# Mutating a minibinder against a Phytomonas rhodanese domain-containing protein

The target was a rhodanese domain-containing protein from an unclassified Phytomonas.

Target sequence: MSQSSYKAQFEYSISYDEIEAIVREKKNGHAKEVLILDVRDAYERKADGYIPYSINIPVPEIRDLQKMSSSAFEKKYGVKKPQKTDPIAIYCNKKRRSAFVHTLLKNDGYKVVTYIREGFEGWQKRQNAQLDDDL

Starting minibinder: SLEKEEEKALVKYDELMDKLEKENKKLARKVDRKADEAVEHYRKNGGSEKMTRKYLQSYKDLIEIMKKYLRKQGVKVSD

Predicted structure:
């Protein structure tokens, strides 16, 4: 799926089904341009887990991205700094940190930004339900 | 710092909303709609520190409303 396709798909927010499809595409070696951005505190990621292929940039660090070189970003977060046209899907545990970061990134010129409506709480609930069905 | 205040308020709101939804779903929806209005206004008008602080004050006001209600119901909430 191209960046243009994600612009149409990445409205203000997306559902569990939409992010789960992206995770499946990543598992198959596709959708590499989509950054899944976990804006929770690092402790939450360690304690509760995370959405596969996501990177963690806690809310207090988001404004620093404006001043950060691409090389500094890669050194700190382990991935290439996204281009302004690269799609970004933001999540926190619920929605309010994600909605705030969505505004910050849009104001910084990122053009294709969304957040996950159900948050990590919803992701985990749906993943656990799927596991129960498979048993 | 403003960044830490932003995170603290947003985390606190979500914690209180969890409790409010269990106590009074109708009030929880009303509060959440007010938060959505503040987000929309900020998206339309944001970018400045002044508008960011107005946005955060909206959350702080909603937090106090939720705290007052929950405490009246006997639910323990931190400051």
């Amino acid at each position: 799926m191209s960046q243009s396709s994600y612009k149409a798909q990445f409205e203000y927010s997306i559902s569990y089904d939409e992010i789960e499809a992206i995770v499946r595409e990543k598992k198959n070696g596709h959708a590499k341009e989509v950054l899944i951005l976990d804006v929770r505190d690092a402790y939450e990621r360690k304690a509760d887990g995370y959405i596969p292929y996501s990177i963690n940039i806690p809310v207090p660090e988001i404004r620093d991205l404006q001043k950060m070189s691409s090389s500094a970003f890669e050194k700190k977060y382990g991935v290439k700094k996204p281009q302004k046209t690269d799609p970004i899907a933001i999540y926190c545990n619920k929605k309010r940190r994600s909605a705030f970061v969505h505004t910050l990134l849009k104001n910084d010129g990122y053009k294709v930004v969304t957040y996950i409506r159900e948050g990590f709480e919803g992701w985990q609930k749906r993943q656990n339900a799927q596991l129960d069905d498979d048993l | 710092s403003l960044e830490k205040e932003e995170e603290k308020a947003l985390v606190k709101y979500d914690e209180l909303m969890d409790k409010l939804e269990k106590e009074n779903k109708k009030l929880a929806r009303k509060v959440d709609r007010k938060a959505d209005e503040a987000v929309e206004h900020y998206r339309k008008n944001g970018g400045s520190e002044k508008m960011t602080r107005k946005y955060l004050q909206s959350y702080k006001d909603l937090i106090e409303i939720m705290k007052k209600y929950l405490r009246k119901q006997g639910v323990k909430v931190s400051d």

Every gain, loss and neutral result below, like every structure, was computed rather than measured.

## The loop after helix 2

With G47T, predicted binding improved greatly. Gly47, in the binder's loop after helix 2, had only grazed the target's Asn107. Threonine hydrogen-bonded to that residue and settled against Thr103 and Leu104 on the same target helix. Its hydroxyl and methyl groups seemed to suit this partly polar, partly greasy patch. The mutant became the template, the design on which further mutations were made.

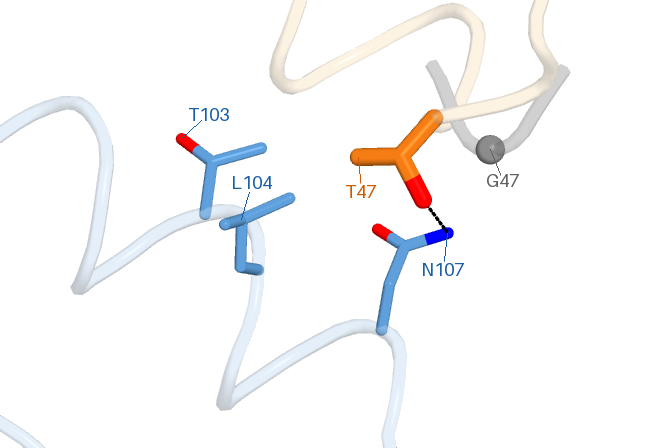
G47T beside the target's Thr103, Leu104 and Asn107, with the old residue in gray, the new one in orange and target residues in blue. These views use one predicted model apiece and draw its polar contacts as dashes; some don't hold up in repeat predictions, and the text doesn't count them.

## The contact faces of the helices

The E7Q+D14G mutant was predicted to bind far less strongly. On binder helix 1, Glu7 had rested against the target's Val59 and Pro60, near the like-charged Asp41, while Asp14 had met the target's Lys94 and Arg96. The mutant could not be placed reliably on the target, so neither mutation could be singled out.

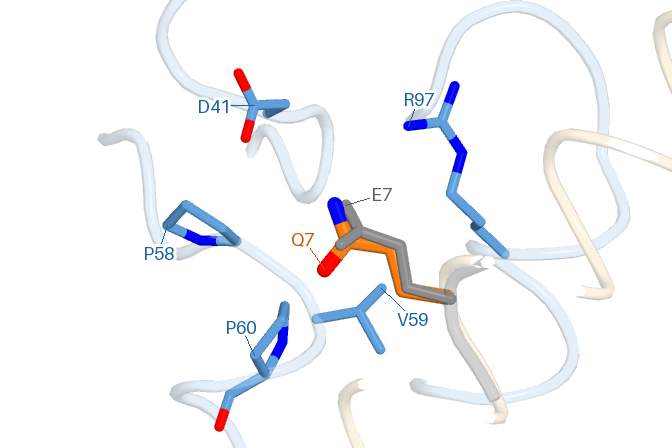
E7Q, overlaid on the template's pose, with the target's Asp41, Pro58, Val59, Pro60 and Arg97.

Applied to helix 2, R43Y was predicted to be highly detrimental. The binder's Arg43 had lain against the target's Tyr12 and Thr103. A rigid ring may fit poorly where a flexible chain had been, but the mutant gave no trustworthy binding geometry to check this against.

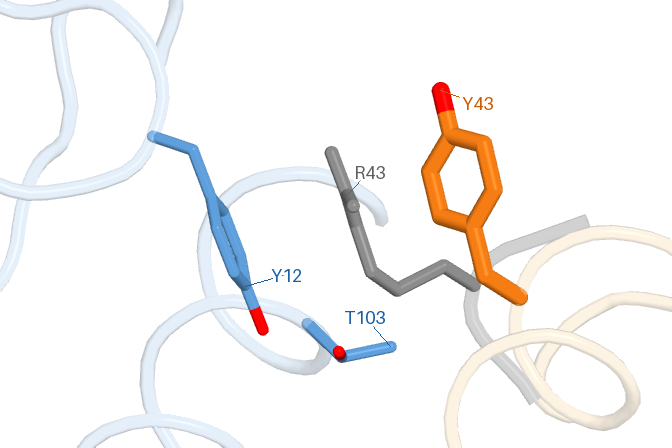
R43Y, overlaid on the template's pose, with the target's Tyr12 and Thr103.

For E3L, modelled binding rose sharply. Glu3, near the start of binder helix 1, had touched the target's Pro60 and Arg63. Leucine kept those neighbors and also reached the target's Phe100, as did the binder's Thr52. The added nonpolar contact apparently outweighed a lost salt bridge between the binder's Glu6 and the target's Arg63. E3L joined G47T in the template.

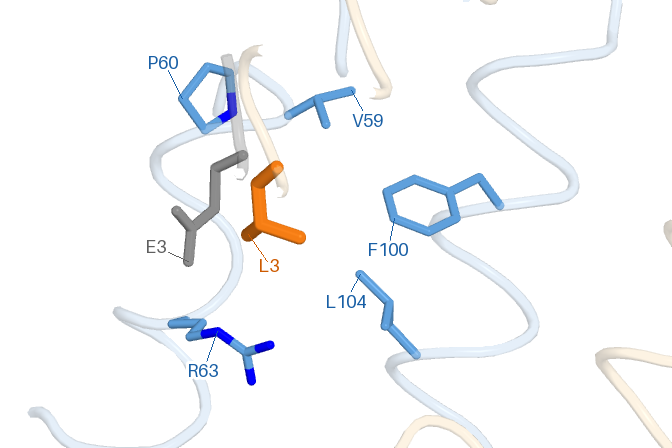
E3L among the target's Val59, Pro60, Arg63, Phe100 and Leu104.

With Y42V+Y59Q, predicted binding suffered. Tyr42 on binder helix 2 had spanned the target's Phe100 and Thr103, but valine reached only Thr103. On helix 3, glutamine did not sustain Tyr59's contact with the target's Arg96. New contacts elsewhere did not compensate, and either missing ring could have contributed.

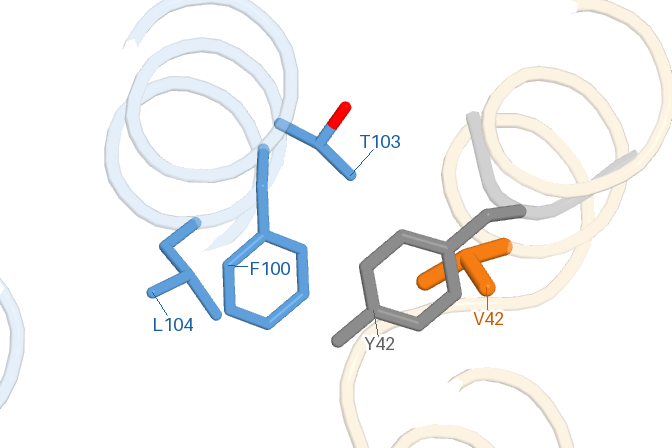
Y42V near the target's Phe100, Thr103 and Leu104.

## The target helix from Arg96 to Asn107

The T47Y mutant was expected to bind much more weakly. Tyrosine in the binder's loop still touched the target's Asn107, but gave up threonine's contacts with Thr103 and Leu104. The ring was probably too large to sit as close to the helix.

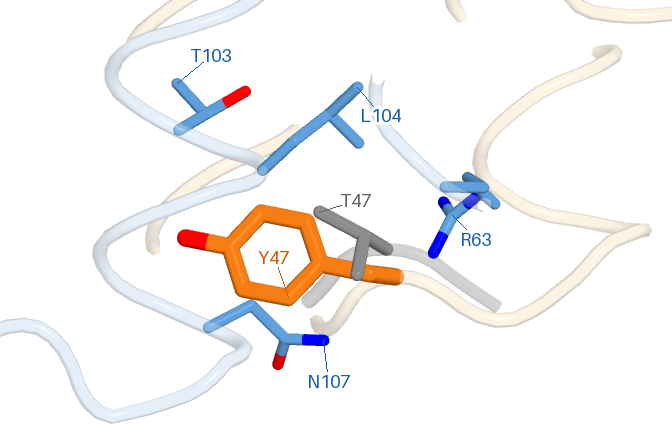
T47Y with the target's Arg63, Thr103, Leu104 and Asn107.

On helix 1, L10V was predicted to be very damaging. The binder's Leu10 had nestled against the target's Arg96, Arg97 and Phe100, whereas the shorter valine kept only Phe100. The whole binder shifted, and its Leu3 left the target's Pro60 and Arg63 for Leu104. Leucine's reach may have helped hold the helix in register.

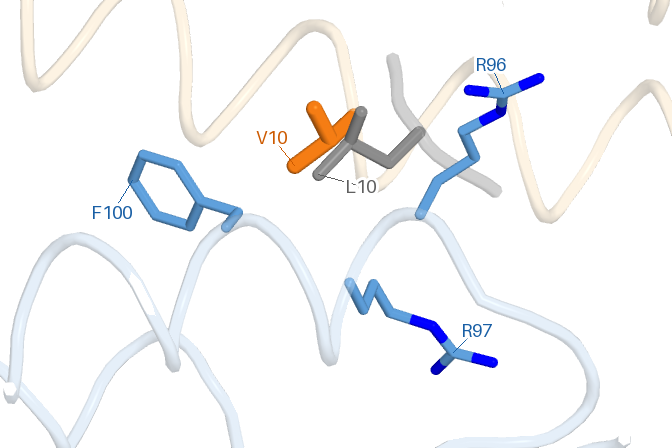
L10V facing the target's Arg96, Arg97 and Phe100.

For A35G+D36G, computed binding deteriorated badly. On binder helix 2, position 35 only brushed the target's Arg96 before and after, while position 36 lost its salt bridge to that arginine. Adjacent glycines also tend to destabilize a helix, so the cost could have come from lost charge, a looser backbone or both.

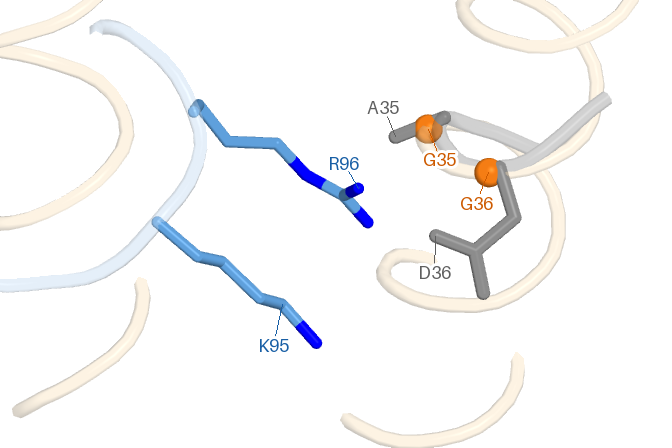
A35G+D36G beside the target's Lys95 and Arg96.

With A35I, predicted binding suffered heavily. Isoleucine pressed against the target's Arg96, which alanine had hardly reached, and the binder's Thr47 regained a hydrogen bond to the target's Asn107 that had disappeared with E3L. These contacts did not explain the drop, although a bulky, branched residue may have crowded the arginine.

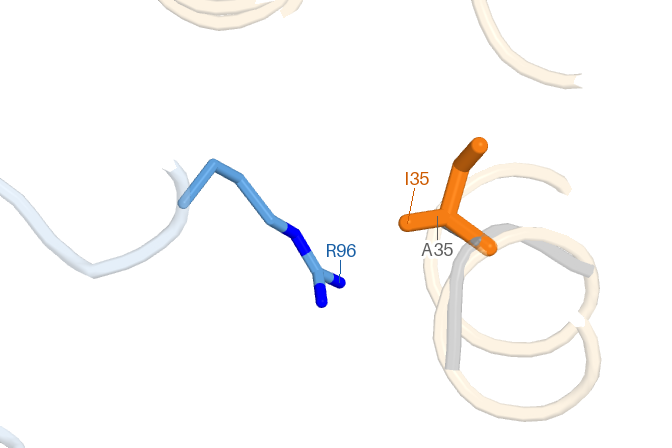
A35I next to the target's Arg96.

The L10W mutant was predicted to bind far less tightly. Tryptophan kept leucine's contacts with the target's Arg97 and Phe100 but lost Arg96. Nearby, the binder's Leu3 and Val11 came away from the target's Phe100 and Arg97, respectively. Since a smaller and a larger residue both did poorly, this site seemed to select for shape as well as greasiness.

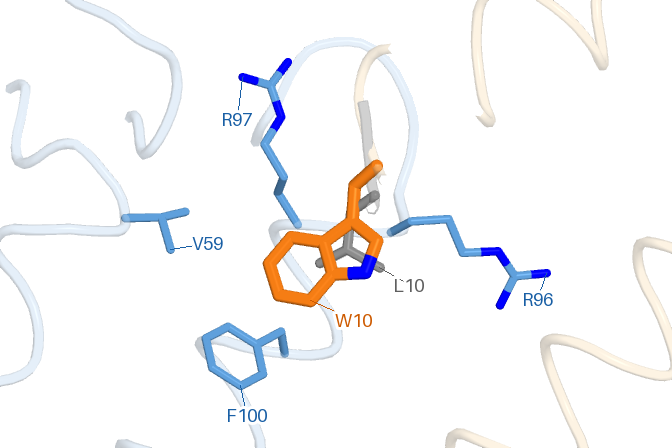
L10W among the target's Val59, Arg96, Arg97 and Phe100.

## The patch around the target's Asp41

Applied to helix 1, E7F was predicted to be detrimental. Phenylalanine removed the binder's negative charge beside the target's Asp41 and still touched Val59, but lost Pro60. Relieving the repulsion was apparently not enough when the replacement was a large ring with no polar group to offer the aspartate.

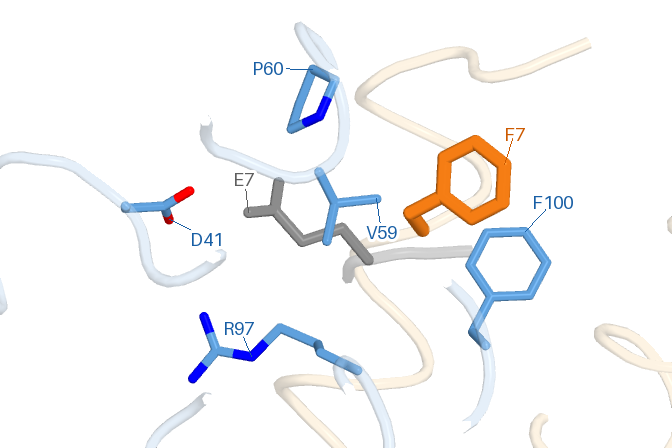
E7F with the target's Asp41, Val59, Pro60, Arg97 and Phe100.

For E7H+T47H, modelled binding stayed about the same. The binder's His7 replaced the like-charge pairing with a hydrogen bond to the target's Asp41, keeping Val59 and Pro60. In the binder's loop, His47 hydrogen-bonded to the target's Asn107 but lost Thr103 and Leu104. A gain at one site may have cancelled a loss at the other, and the template was left as it was.

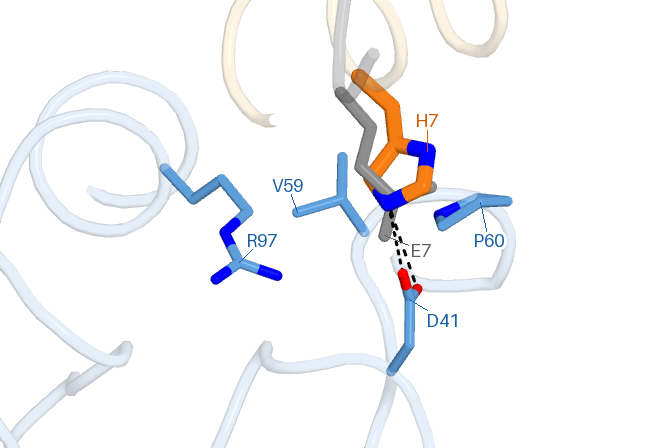
E7H near the target's Asp41, Val59, Pro60 and Arg97.

With E6I+E7N, predicted binding improved. The binder's Ile6 lay against the target's Phe100 as glutamate had, but offered a fully nonpolar side chain. Its neighbor Asn7 hydrogen-bonded to the target's Asp41 and stayed against Val59 and Pro60. The binder's Asp36 also gained a salt bridge to the target's Lys95, and its Thr47 again hydrogen-bonded to the target's Asn107.

Both mutations made chemical sense, but neither was tried alone, so the credit could not be divided. Both entered the template.

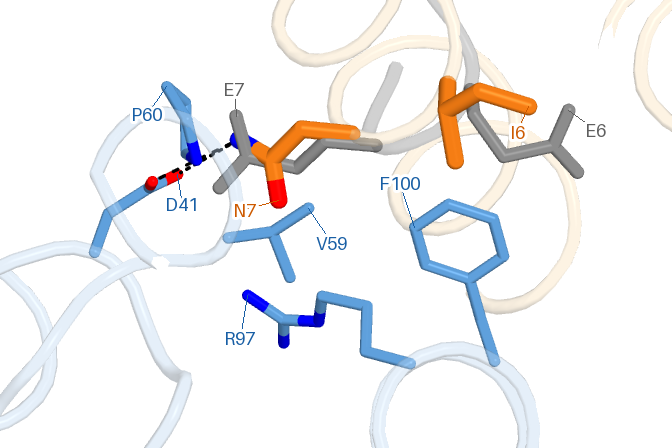
E6I+E7N with the target's Asp41, Val59, Pro60, Arg97 and Phe100.

The N7R+Y13F mutant was expected to bind about as strongly as this new template. The binder's Arg7 formed a salt bridge with the target's Asp41 in place of the hydrogen bond, retaining Val59 and Pro60. Farther along helix 1, Phe13 met the target's Arg96 just as tyrosine had. Together, the new charge pair and the missing hydroxyl brought no net advantage, and the mutations were not kept.

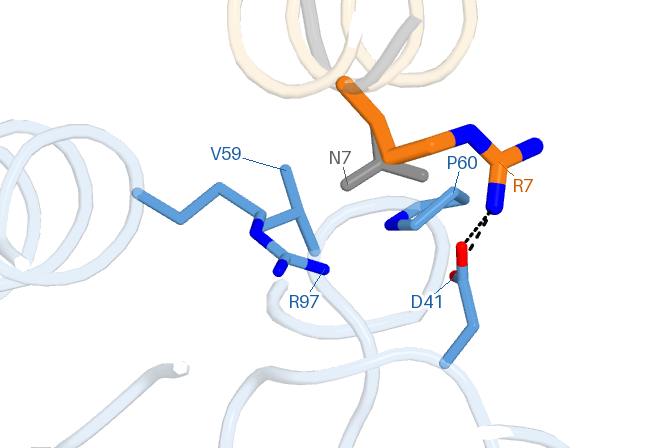
N7R beside the target's Asp41, Val59, Pro60 and Arg97.

## The tyrosines of helices 3 and 1

On binder helix 3, Y55F was predicted to be neutral. Both rings leaned on the target's Phe100, which suggested that the hydroxyl added little. The template kept its tyrosine.

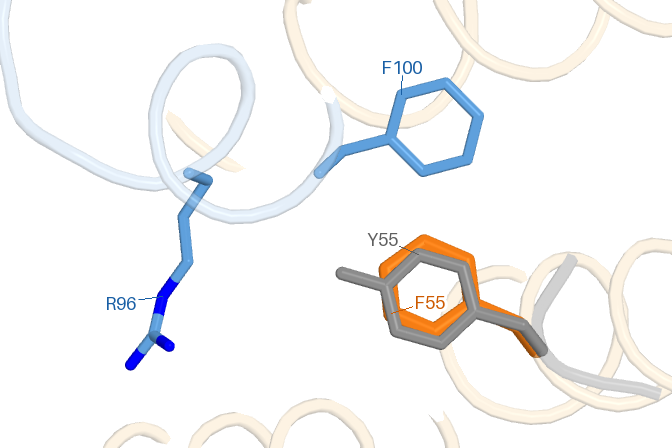
Y55F near the target's Arg96 and Phe100.

For Y59N, computed binding was essentially unchanged, and the mutation was not carried forward. The shorter asparagine lost tyrosine's contact with the target's Arg96, while the binder's Val39 picked up the target's Ala99. This tolerance hinted that Y42V had been the costlier half of Y42V+Y59Q, though both the replacement and the template differed.

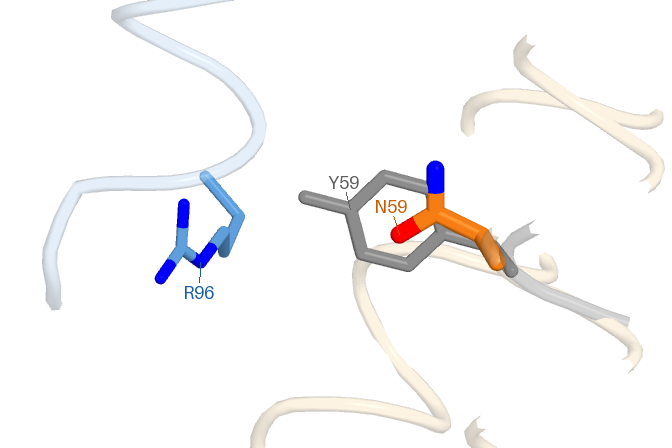
Y59N with the target's Arg96.

With Y13W, predicted binding was largely unaffected. Tryptophan on binder helix 1 only skimmed the target's Arg96, where tyrosine had made fuller contact, and the binder's Asp36 lost its salt bridge to the target's Lys95. Neither interaction appeared decisive, and Tyr13 stayed in the template.

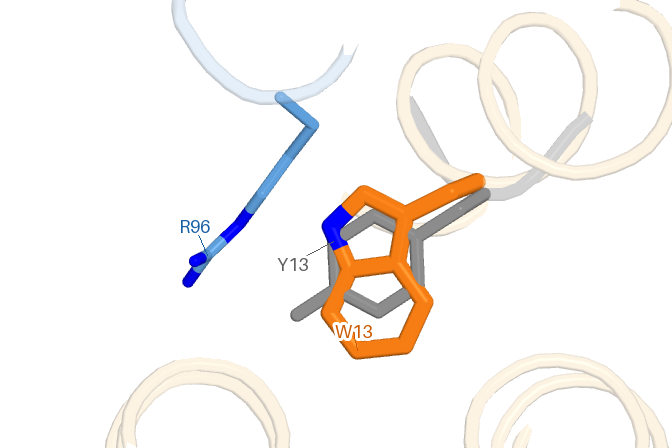
Y13W next to the target's Arg96.

## The edges of the interface

The R43E mutant was predicted to bind about as well as the template and was not adopted. Glutamate on binder helix 2 kept arginine's contacts with the target's Tyr12 and Thr103 and added a hydrogen bond to Tyr12. Because charge reversal was tolerated where tyrosine had not been, a flexible polar chain probably mattered more than the sign of its charge.

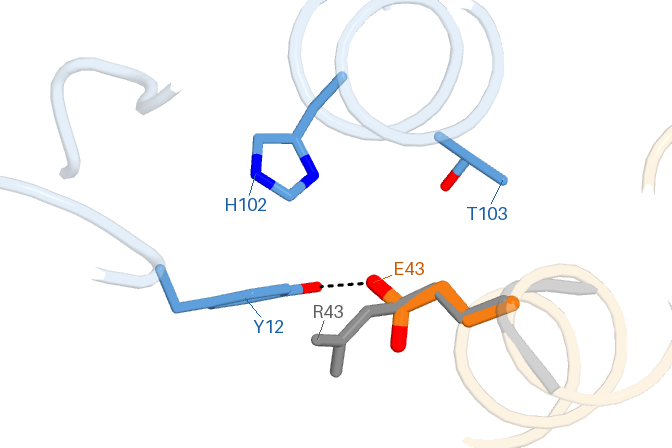
R43E beside the target's Tyr12, His102 and Thr103.

Applied to helix 1, L3I was predicted to be neutral, so leucine remained. Isoleucine kept the target's Arg63 but exchanged Pro60 and Phe100 for Val59, and the binder's Thr52 also lost touch with Phe100. This patch seemed to accept an aliphatic side chain in more than one arrangement.

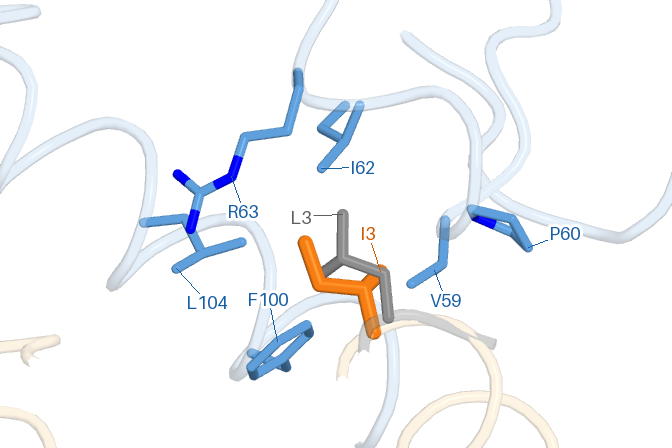
L3I among the target's Val59, Pro60, Ile62, Arg63, Phe100 and Leu104.

## The interface as a whole

The best design overall was E3L+E6I+E7N+G47T. It had a confidently modelled interface and was predicted to bind far better than the starting minibinder.

Final sequence: SLLKEINKALVKYDELMDKLEKENKKLARKVDRKADEAVEHYRKNGTSEKMTRKYLQSYKDLIEIMKKYLRKQGVKVSD

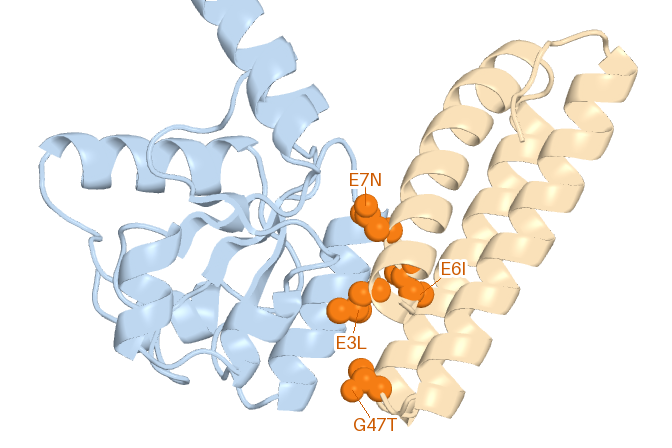
The final complex, with the target in pale blue, the binder in pale orange and the side chains that differ from the start as orange spheres.

The predictions favored a binder that surrounded the target's Phe100 with nonpolar surface. On the binder, that meant leucine at position 10, leucine or isoleucine nearby at 3, and probably an aromatic ring at 42, supported by Ile6 and either tyrosine or phenylalanine at 55.

Among polar contacts, they favored a compact threonine at binder position 47, against the target's Thr103, Leu104 and Asn107. At binder position 7 they leaned toward a partner for the target's Asp41, such as asparagine, although that evidence came from paired mutations. The best design also kept its Asp32 and Asp36 paired with the target's Lys95 and Arg96. Binder positions 13 and 59 were more forgiving, and 43 accepted a flexible chain of either charge.

The binder changes to avoid, by these predictions, were valine or tryptophan at 10, isoleucine at 35, phenylalanine at 7, tyrosine at 43 or 47, and the pairs E7Q+D14G, A35G+D36G and Y42V+Y59Q.